# Substitutions in a minibinder against an FHA domain-containing protein

The target is an FHA domain-containing protein from Cryobacterium zhongshanensis.

Target sequence: MEATRISARRARPWILETGDGVPVSLTSPVVFLGRNPAGSGEYPEAQLVAVADTGKTVSKSHARIELSNGVWTITDLRSTNGIVLIDGAGDERELVAGASALLTERFLLGELAARIFLES

Starting binder sequence: QTVRDFAAAPDPETGLYKVILEAEDGSLAQLLAKKITLKELGDTYELTFTDKDGKTRTYTAPKKQISEMYLQAIKKAIQ

A model of the two together, with the target as the first chain:
Amino acid sequence: MEATRISARRARPWILETGDGVPVSLTSPVVFLGRNPAGSGEYPEAQLVAVADTGKTVSKSHARIELSNGVWTITDLRSTNGIVLIDGAGDERELVAGASALLTERFLLGELAARIFLES
Amino acid sequence: QTVRDFAAAPDPETGLYKVILEAEDGSLAQLLAKKITLKELGDTYELTFTDKDGKTRTYTAPKKQISEMYLQAIKKAIQ
Repeated sequence: MEATRISARRARPWILETGDGVPVSLTSPVVFLGRNPAGSGEYPEAQLVAVADTGKTVSKSHARIELSNGVWTITDLRSTNGIVLIDGAGDERELVAGASALLTERFLLGELAARIFLES
Repeated sequence: QTVRDFAAAPDPETGLYKVILEAEDGSLAQLLAKKITLKELGDTYELTFTDKDGKTRTYTAPKKQISEMYLQAIKKAIQ
């Protein structure tokens, strides 16, 4: 007997694209990003998104992103190569190691390009 | 006051808007707002809102720094 579950089919999911990889639907308000991310007991319902790291610049557990009321924040999990946020003009700024910030639509995990957007 | 970036979205639990401000030092602040207006002033955006206590607050950020996805959400919310 299969348990009844609440479907989120009508919610507009956020989408994460990394490099030339297949887009990933974000299904949790807490998402761990990395080459081989591990969750934590603090976030038992977190989604784990493994990214293709062909350039070998992405840490196993690189970043955590959190959604609250339509707004994403990103936290660097002491990654080796850091996180770069890219503003609307294409100007880059490096996030302070271990710090948090408002997530921009485009960003880098190390040298891996990433883009987050709301599915239309 | 000048900030690096700002975002706002409806908060269904309170019926207000949740406003998030990123200061130039990187710190984040969260406020609840009754109404929000957004004004485009040359190379800046100006976000004005009335907080839950009725006090008017105004913040500016350079257009080039603003996260486009949150800017569009603000514009949609105030229409």

All structures and binding outcomes here are computed predictions, and none has been tested by experiment.

## 1. Glu22 to Val and Gln65 to His

Relative to the starting design, our first running best, the mutant with Glu22 to Val and Gln65 to His is predicted to bind worse. Glu22, on the binder's second strand, forms a salt bridge with target Arg93 and a hydrogen bond to the backbone of target Leu102, while loop residue Gln65 only grazes target Asp87. The mutant cannot be placed reliably. Valine's inability to make those polar bonds is a likely cause, though the substitutions are not separated.

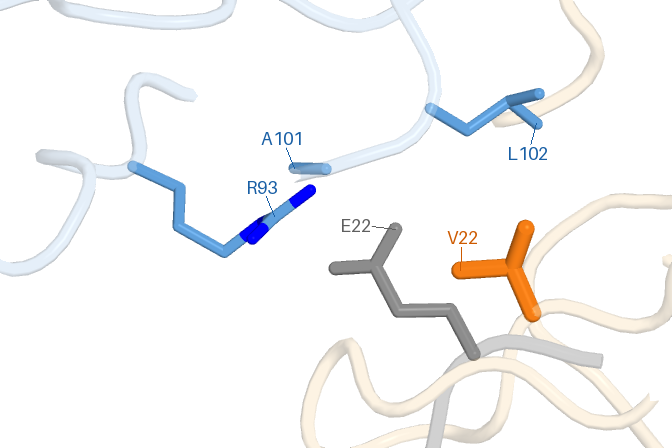
Glu22 to Val beside target Arg93, Ala101 and Leu102, with the old side chain gray, the new one orange and target residues blue. Each close-up shows one of several predicted models, with close polar atoms joined by dashes; some don't hold up in repeat predictions, and the text doesn't count them.

## 2. Arg4 to Lys and Asp5 to Tyr

Of the running best and the mutant with Arg4 to Lys and Asp5 to Tyr, the better predicted binder is the running best. On the binder's first strand, Arg4 lies against the similarly charged target Arg93, and Asp5 rests on target Leu102. Lysine keeps the charge, whereas tyrosine adds considerable bulk. Crowding is possible, but the mutant's pose is too uncertain to show it.

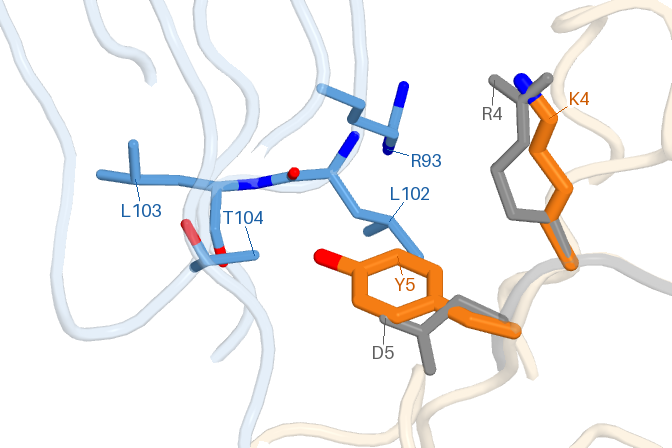
Arg4 to Lys and Asp5 to Tyr, overlaid on the earlier pose, with target Arg93, Leu102, Leu103 and Thr104.

## 3. Gly26 to Asn

The modelled interaction of the Gly26 to Asn mutant loses strength against the running best. Gly26, on the third strand, hardly reaches target Ser100, and the mutant has no dependable pose, so contacts do not explain the loss. Glycine may allow a backbone shape or close approach that a side chain hinders.

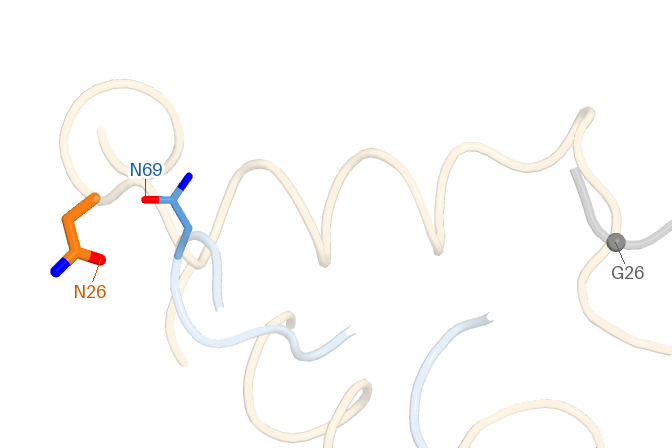
Gly26 to Asn, overlaid on the earlier pose, with target Asn69.

## 4. Asp5 to Ala and Met69 to Tyr

Relative to the running best, the mutant with Asp5 to Ala and Met69 to Tyr is predicted to bind better. On the binder's helix, Met69 lies against target Trp14, Thr104, Glu105 and Ile116. Tyr69 keeps Trp14 and Glu105 and trades the others for target Phe117 and Leu118. Ala5 largely withdraws from target Leu102, which binder Tyr70 also leaves. Meanwhile, binder Leu28 meets target Thr73, and binder Lys64 gains a salt bridge to target Asp87.

An aromatic ring plausibly suits the largely nonpolar patch around target Trp14, but either substitution could contribute. Both are carried forward.

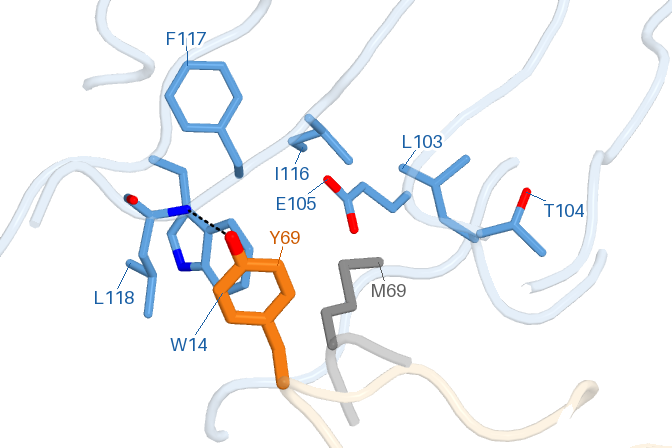
Met69 to Tyr among target residues including Trp14, Glu105, Phe117 and Leu118.

## 5. Gln65 to Glu

Between the running best and the Gln65 to Glu mutant, the prediction favors the running best. In the current model, Gln65 hydrogen-bonds to target Asp87. Glutamate gains a salt bridge with target Arg93 but puts a negative charge beside Asp87. Repulsion and the lost hydrogen bond seem to outweigh the new pairing, a reason to check every neighbor of an added charge.

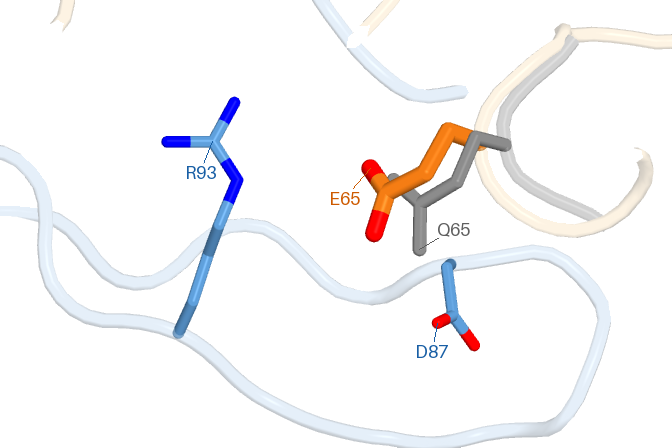
Gln65 to Glu with target Asp87 and Arg93.

## 6. Glu22 to Ile

The computed interaction of the Glu22 to Ile mutant is far weaker than that of the running best. Glu22 pairs with target Arg93, touches Ala101 and bonds to the Leu102 backbone, and without it no reliable complex emerges. Isoleucine generally suits a strand, so the missing polar bonds are the likelier explanation.

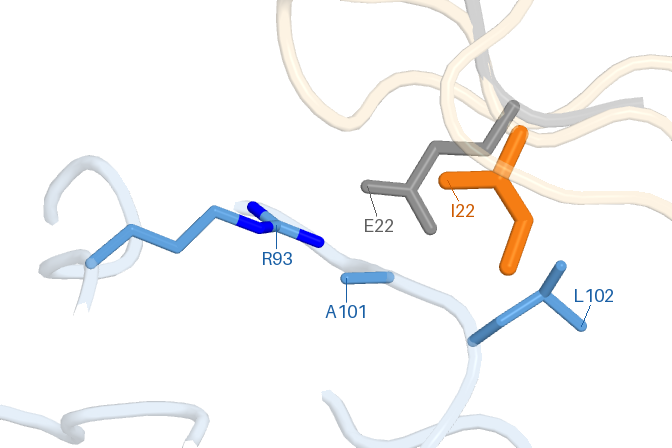
Glu22 to Ile, overlaid on the earlier pose, with target Arg93, Ala101 and Leu102.

## 7. Glu22 to Arg

Relative to the running best, the Glu22 to Arg mutant is expected to bind far worse. The substitution turns the acidic partner of target Arg93 into a like charge, and the binder's placement again becomes uncertain. Taken with valine and isoleucine, this suggests that the site needs a negative, hydrogen-bond-accepting group, and that length and polarity alone are insufficient.

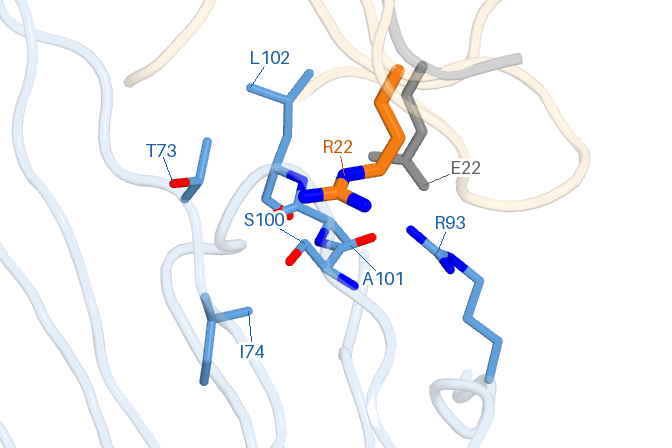
Glu22 to Arg, overlaid on the earlier pose, with target residues including Thr73, Arg93 and Leu102.

## 8. Leu31 to His and Tyr70 to Leu

Of the running best and the mutant with Leu31 to His and Tyr70 to Leu, the better predicted binder is the mutant, by a wide margin. Position 31, on the third strand, has no lasting target contact in either form. On the helix, Tyr70 touches target Val71 and hydrogen-bonds to the backbone of target Trp72 and Leu103. Leu70 nestles against target Val71 and Leu102, while binder Tyr69 takes over those backbone bonds. Binder Lys18, Ile20 and Leu28 lose contact with target Ser68, Val71 and Thr73, respectively.

Leucine may fit the nonpolar surface while freeing the backbone site for its neighbor, although a contribution from His31 cannot be excluded. Both substitutions join the running best.

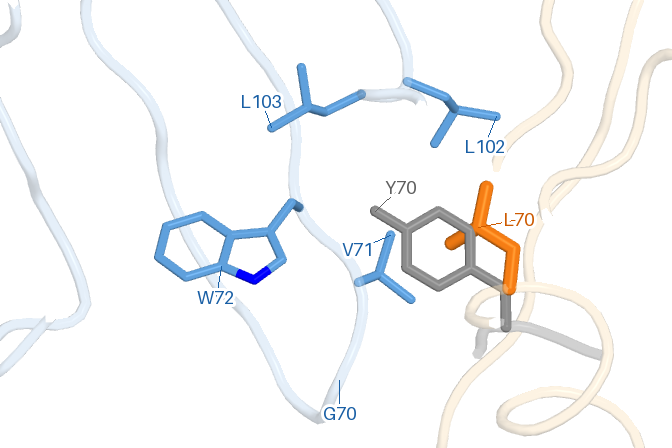
Tyr70 to Leu with target Gly70, Val71, Trp72, Leu102 and Leu103.

## 9. Ala7 to Leu and Glu68 to Tyr

With Ala7 to Leu and Glu68 to Tyr, the modelled interaction loses much of the running best's strength. Ala7, on the first strand, sits against target Val71 and Leu102, and helix residue Glu68 bonds through its backbone to target Glu105. Leucine may overfill the alanine's space, but with paired substitutions and no trustworthy pose, the cause stays open.

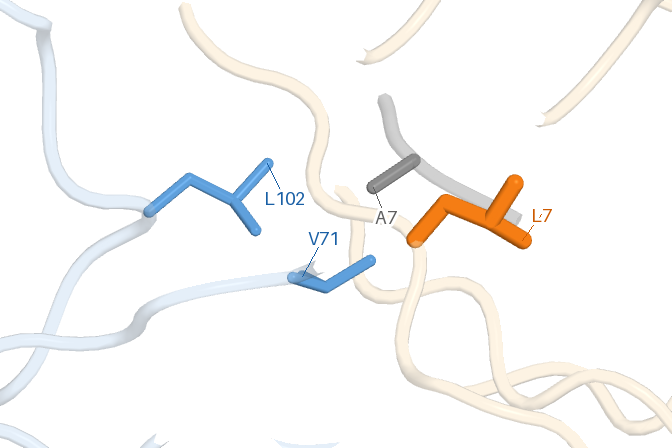
Ala7 to Leu, overlaid on the earlier pose, with target Val71 and Leu102.

## 10. Phe6 to Val and Lys64 to Asn

Relative to the running best, the mutant with Phe6 to Val and Lys64 to Asn is expected to bind far worse. Phe6 only brushes target Leu102. Loop residue Lys64 makes a backbone hydrogen bond with target Gly88, rests on Ala89 and now pairs with Asp91. The mutant's placement is unresolved. Asparagine cannot keep the salt bridge, and shrinking Phe6 might disturb the binder's own fold.

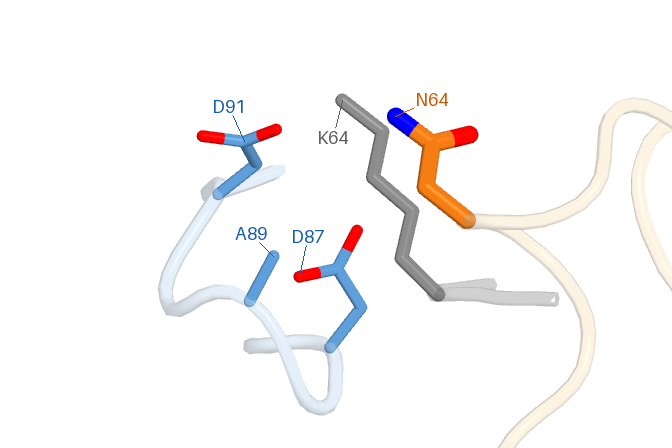
Lys64 to Asn with target Asp87, Ala89 and Asp91.

## 11. Ile20 to Trp

Between the running best and the Ile20 to Trp mutant, the better computed binder is the mutant. Ile20, on the second strand, reaches only target Leu102, whereas tryptophan spans target Ser68, Val71 and Leu102. Binder Lys18 also regains its hydrogen bond to target Ser68, and binder Leu28 its contact with target Thr73. The broad ring probably covers this strand surface more completely. Trp20 is carried forward.

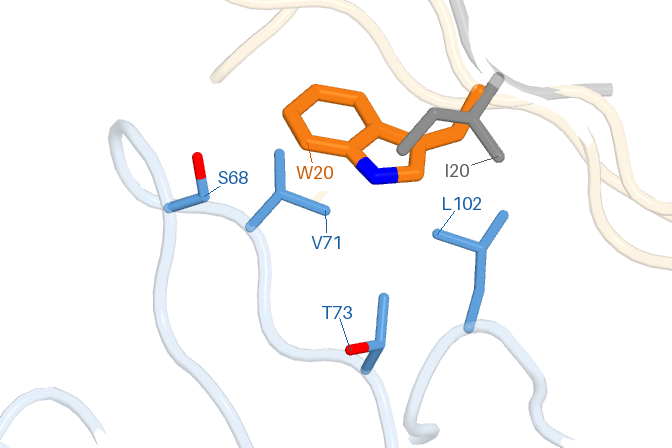
Ile20 to Trp with target Ser68, Val71, Thr73 and Leu102.

## 12. Leu70 to Phe

The predicted interaction of the Leu70 to Phe mutant weakens sharply against the running best. Both side chains touch target Val71 and Leu102, but neighboring binder Tyr69 loses its bonds to the backbone of target Trp72 and Leu103 and meets Phe117 and Leu118 instead. A regained bond from binder Gln65 to target Asp87 does not compensate. Tyr69 sits similarly when position 70 is tyrosine, suggesting that a ring there keeps it from the backbone site.

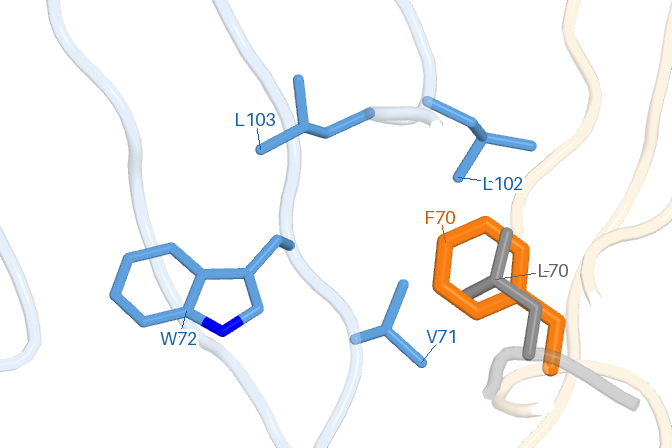
Leu70 to Phe with target Val71, Trp72, Leu102 and Leu103.

## 13. Ala7 to Leu and Ala77 to Lys

Relative to the running best, the mutant with Ala7 to Leu and Ala77 to Lys is predicted to bind far worse. Ala7 faces target Val71 and Leu102, while helix residue Ala77 makes no consistent contact. As with the earlier Leu7 mutant, no convincing pose emerges. This strengthens the suspicion that position 7 has little room, though neither mutant isolates it.

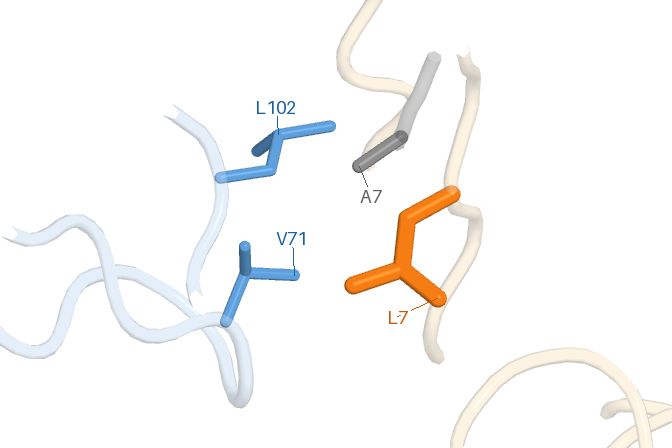
Ala7 to Leu with target Val71 and Leu102.

## 14. Arg4 to Lys and Glu68 to Leu

Of the running best and the mutant with Arg4 to Lys and Glu68 to Leu, neither is predicted to bind clearly better. Lys4 no longer lies against target Arg93 but keeps a positive charge nearby, and position 68 only skims target Glu105 in either form. Binder Tyr69 loses its packing against target Leu103 but keeps its hydrogen bonds. The pair appears tolerated, and the running best is unchanged.

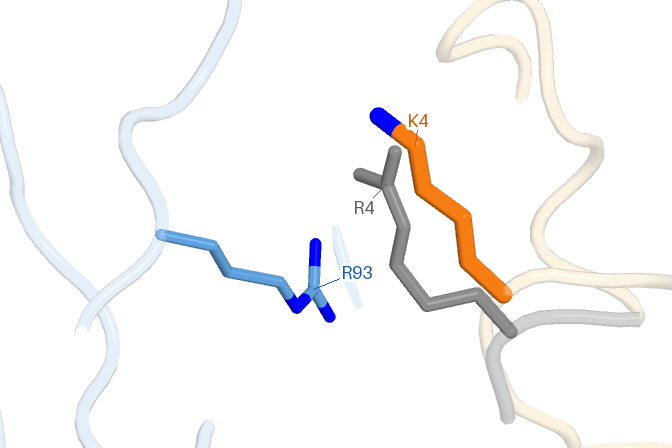
Arg4 to Lys with target Arg93.

## 15. Tyr69 to Phe

The modelled interaction of the Tyr69 to Phe mutant falls far below the running best in strength. The ring still contacts target Trp14, Trp72, Glu105 and Ile116, and exchanges Leu103 for Thr104. Without the hydroxyl, however, it cannot bond to the backbone of target Trp72 and Leu103, and its own backbone bond to Glu105 also disappears. Since most packing survives, the hydrogen bonds are probably what matters.

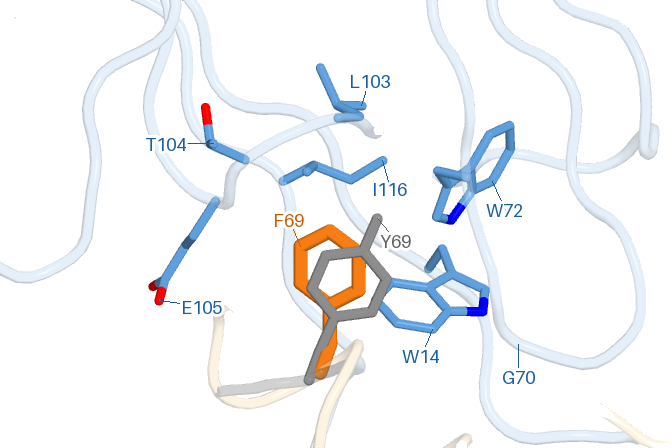
Tyr69 to Phe among target residues including Trp14, Trp72, Leu103 and Glu105.

## 16. Trp20 to Leu and Ser67 to His

Relative to the running best, the mutant with Trp20 to Leu and Ser67 to His is expected to bind far worse. Leu20 keeps target Leu102 but gives up Ser68 and Val71, and binder Lys18, Glu22 and Leu28 also lose contacts. In the loop, where Ser67 scarcely meets the target, histidine bonds to the backbone of target Ile86 and Gly88 and touches Asp87 and Thr104. Losing the tryptophan's coverage may outweigh these gains, though His67 could carry its own cost.

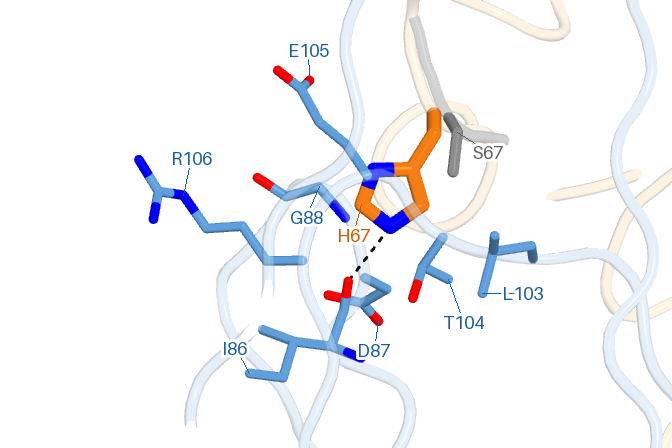
Ser67 to His among target residues including Ile86, Asp87, Gly88 and Thr104.

## 17. Tyr69 to Lys

Between the running best and the Tyr69 to Lys mutant, the prediction strongly favors the running best. Lysine loses the tyrosine's packing and hydrogen bonds, leaving only a glancing contact with target Leu118. Binder Lys64 also loses its bond to target Gly88, and binder Leu70 leaves target Leu102. A flexible, charged chain seems a poor replacement for the ring, even with acidic target Glu105 nearby.

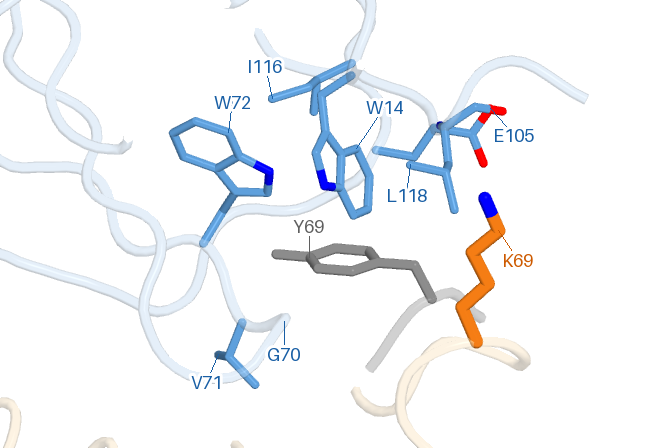
Tyr69 to Lys among target residues including Trp14, Trp72, Glu105 and Leu118.

## 18. Ala9 to Pro and Ala73 to Lys

With Ala9 to Pro and Ala73 to Lys, the computed interaction is far weaker than that of the running best. Ala9, on the first strand, rests against target Asn69, and helix residue Ala73 just reaches target Gly70. The mutant has no credible pose. Proline could distort the strand, or lysine could crowd the interface, and this mutant cannot distinguish them.

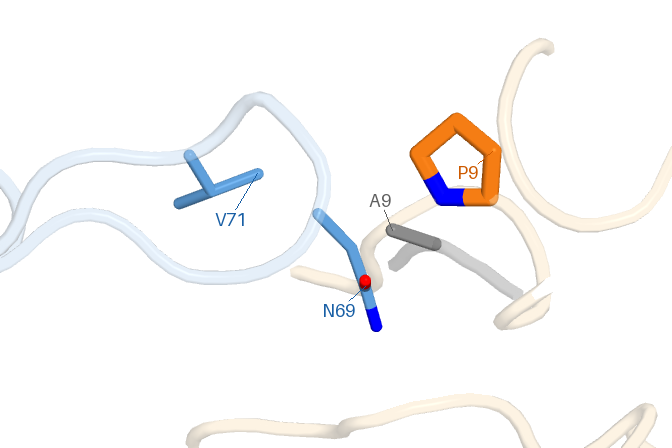
Ala9 to Pro with target Asn69 and Val71.

## What this target wants from a binder

The best design overall is mutant 11, which carries Asp5 to Ala, Ile20 to Trp, Leu31 to His, Met69 to Tyr and Tyr70 to Leu. It is predicted to bind far better than the start, with a confidently modelled interface.

Final binder sequence: QTVRAFAAAPDPETGLYKVWLEAEDGSLAQHLAKKITLKELGDTYELTFTDKDGKTRTYTAPKKQISEYLLQAIKKAIQ

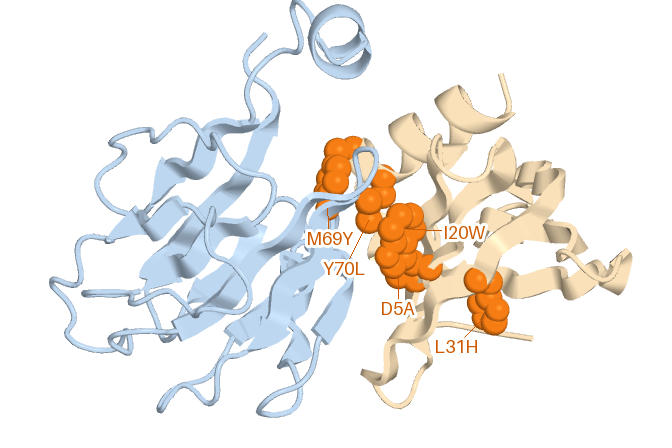
The final complex, with the target pale blue, the binder pale orange and side chains that differ from the start as orange spheres.

The predictions favor a binder that covers target Val71 and Leu102 with nonpolar side chains and hydrogen-bonds to the nearby backbone. On the binder's helix, that means tyrosine at 69, with its ring against target Trp14 and its hydroxyl at the backbone of target Trp72 and Leu103, beside an aliphatic leucine at 70. On the second strand, it means a broad tryptophan at 20 and a glutamate at 22 to pair with target Arg93. Less directly, the paired substitutions support keeping a small residue at binder position 7 and lysine at 64, by the target's acidic loop.

The predictions disfavor nonpolar or positive residues at binder position 22, losing the hydroxyl or ring at 69, an aromatic ring at 70, and a negative charge at 65 beside target Asp87. They also favor leaving binder Gly26 alone, although its contacts do not reveal why.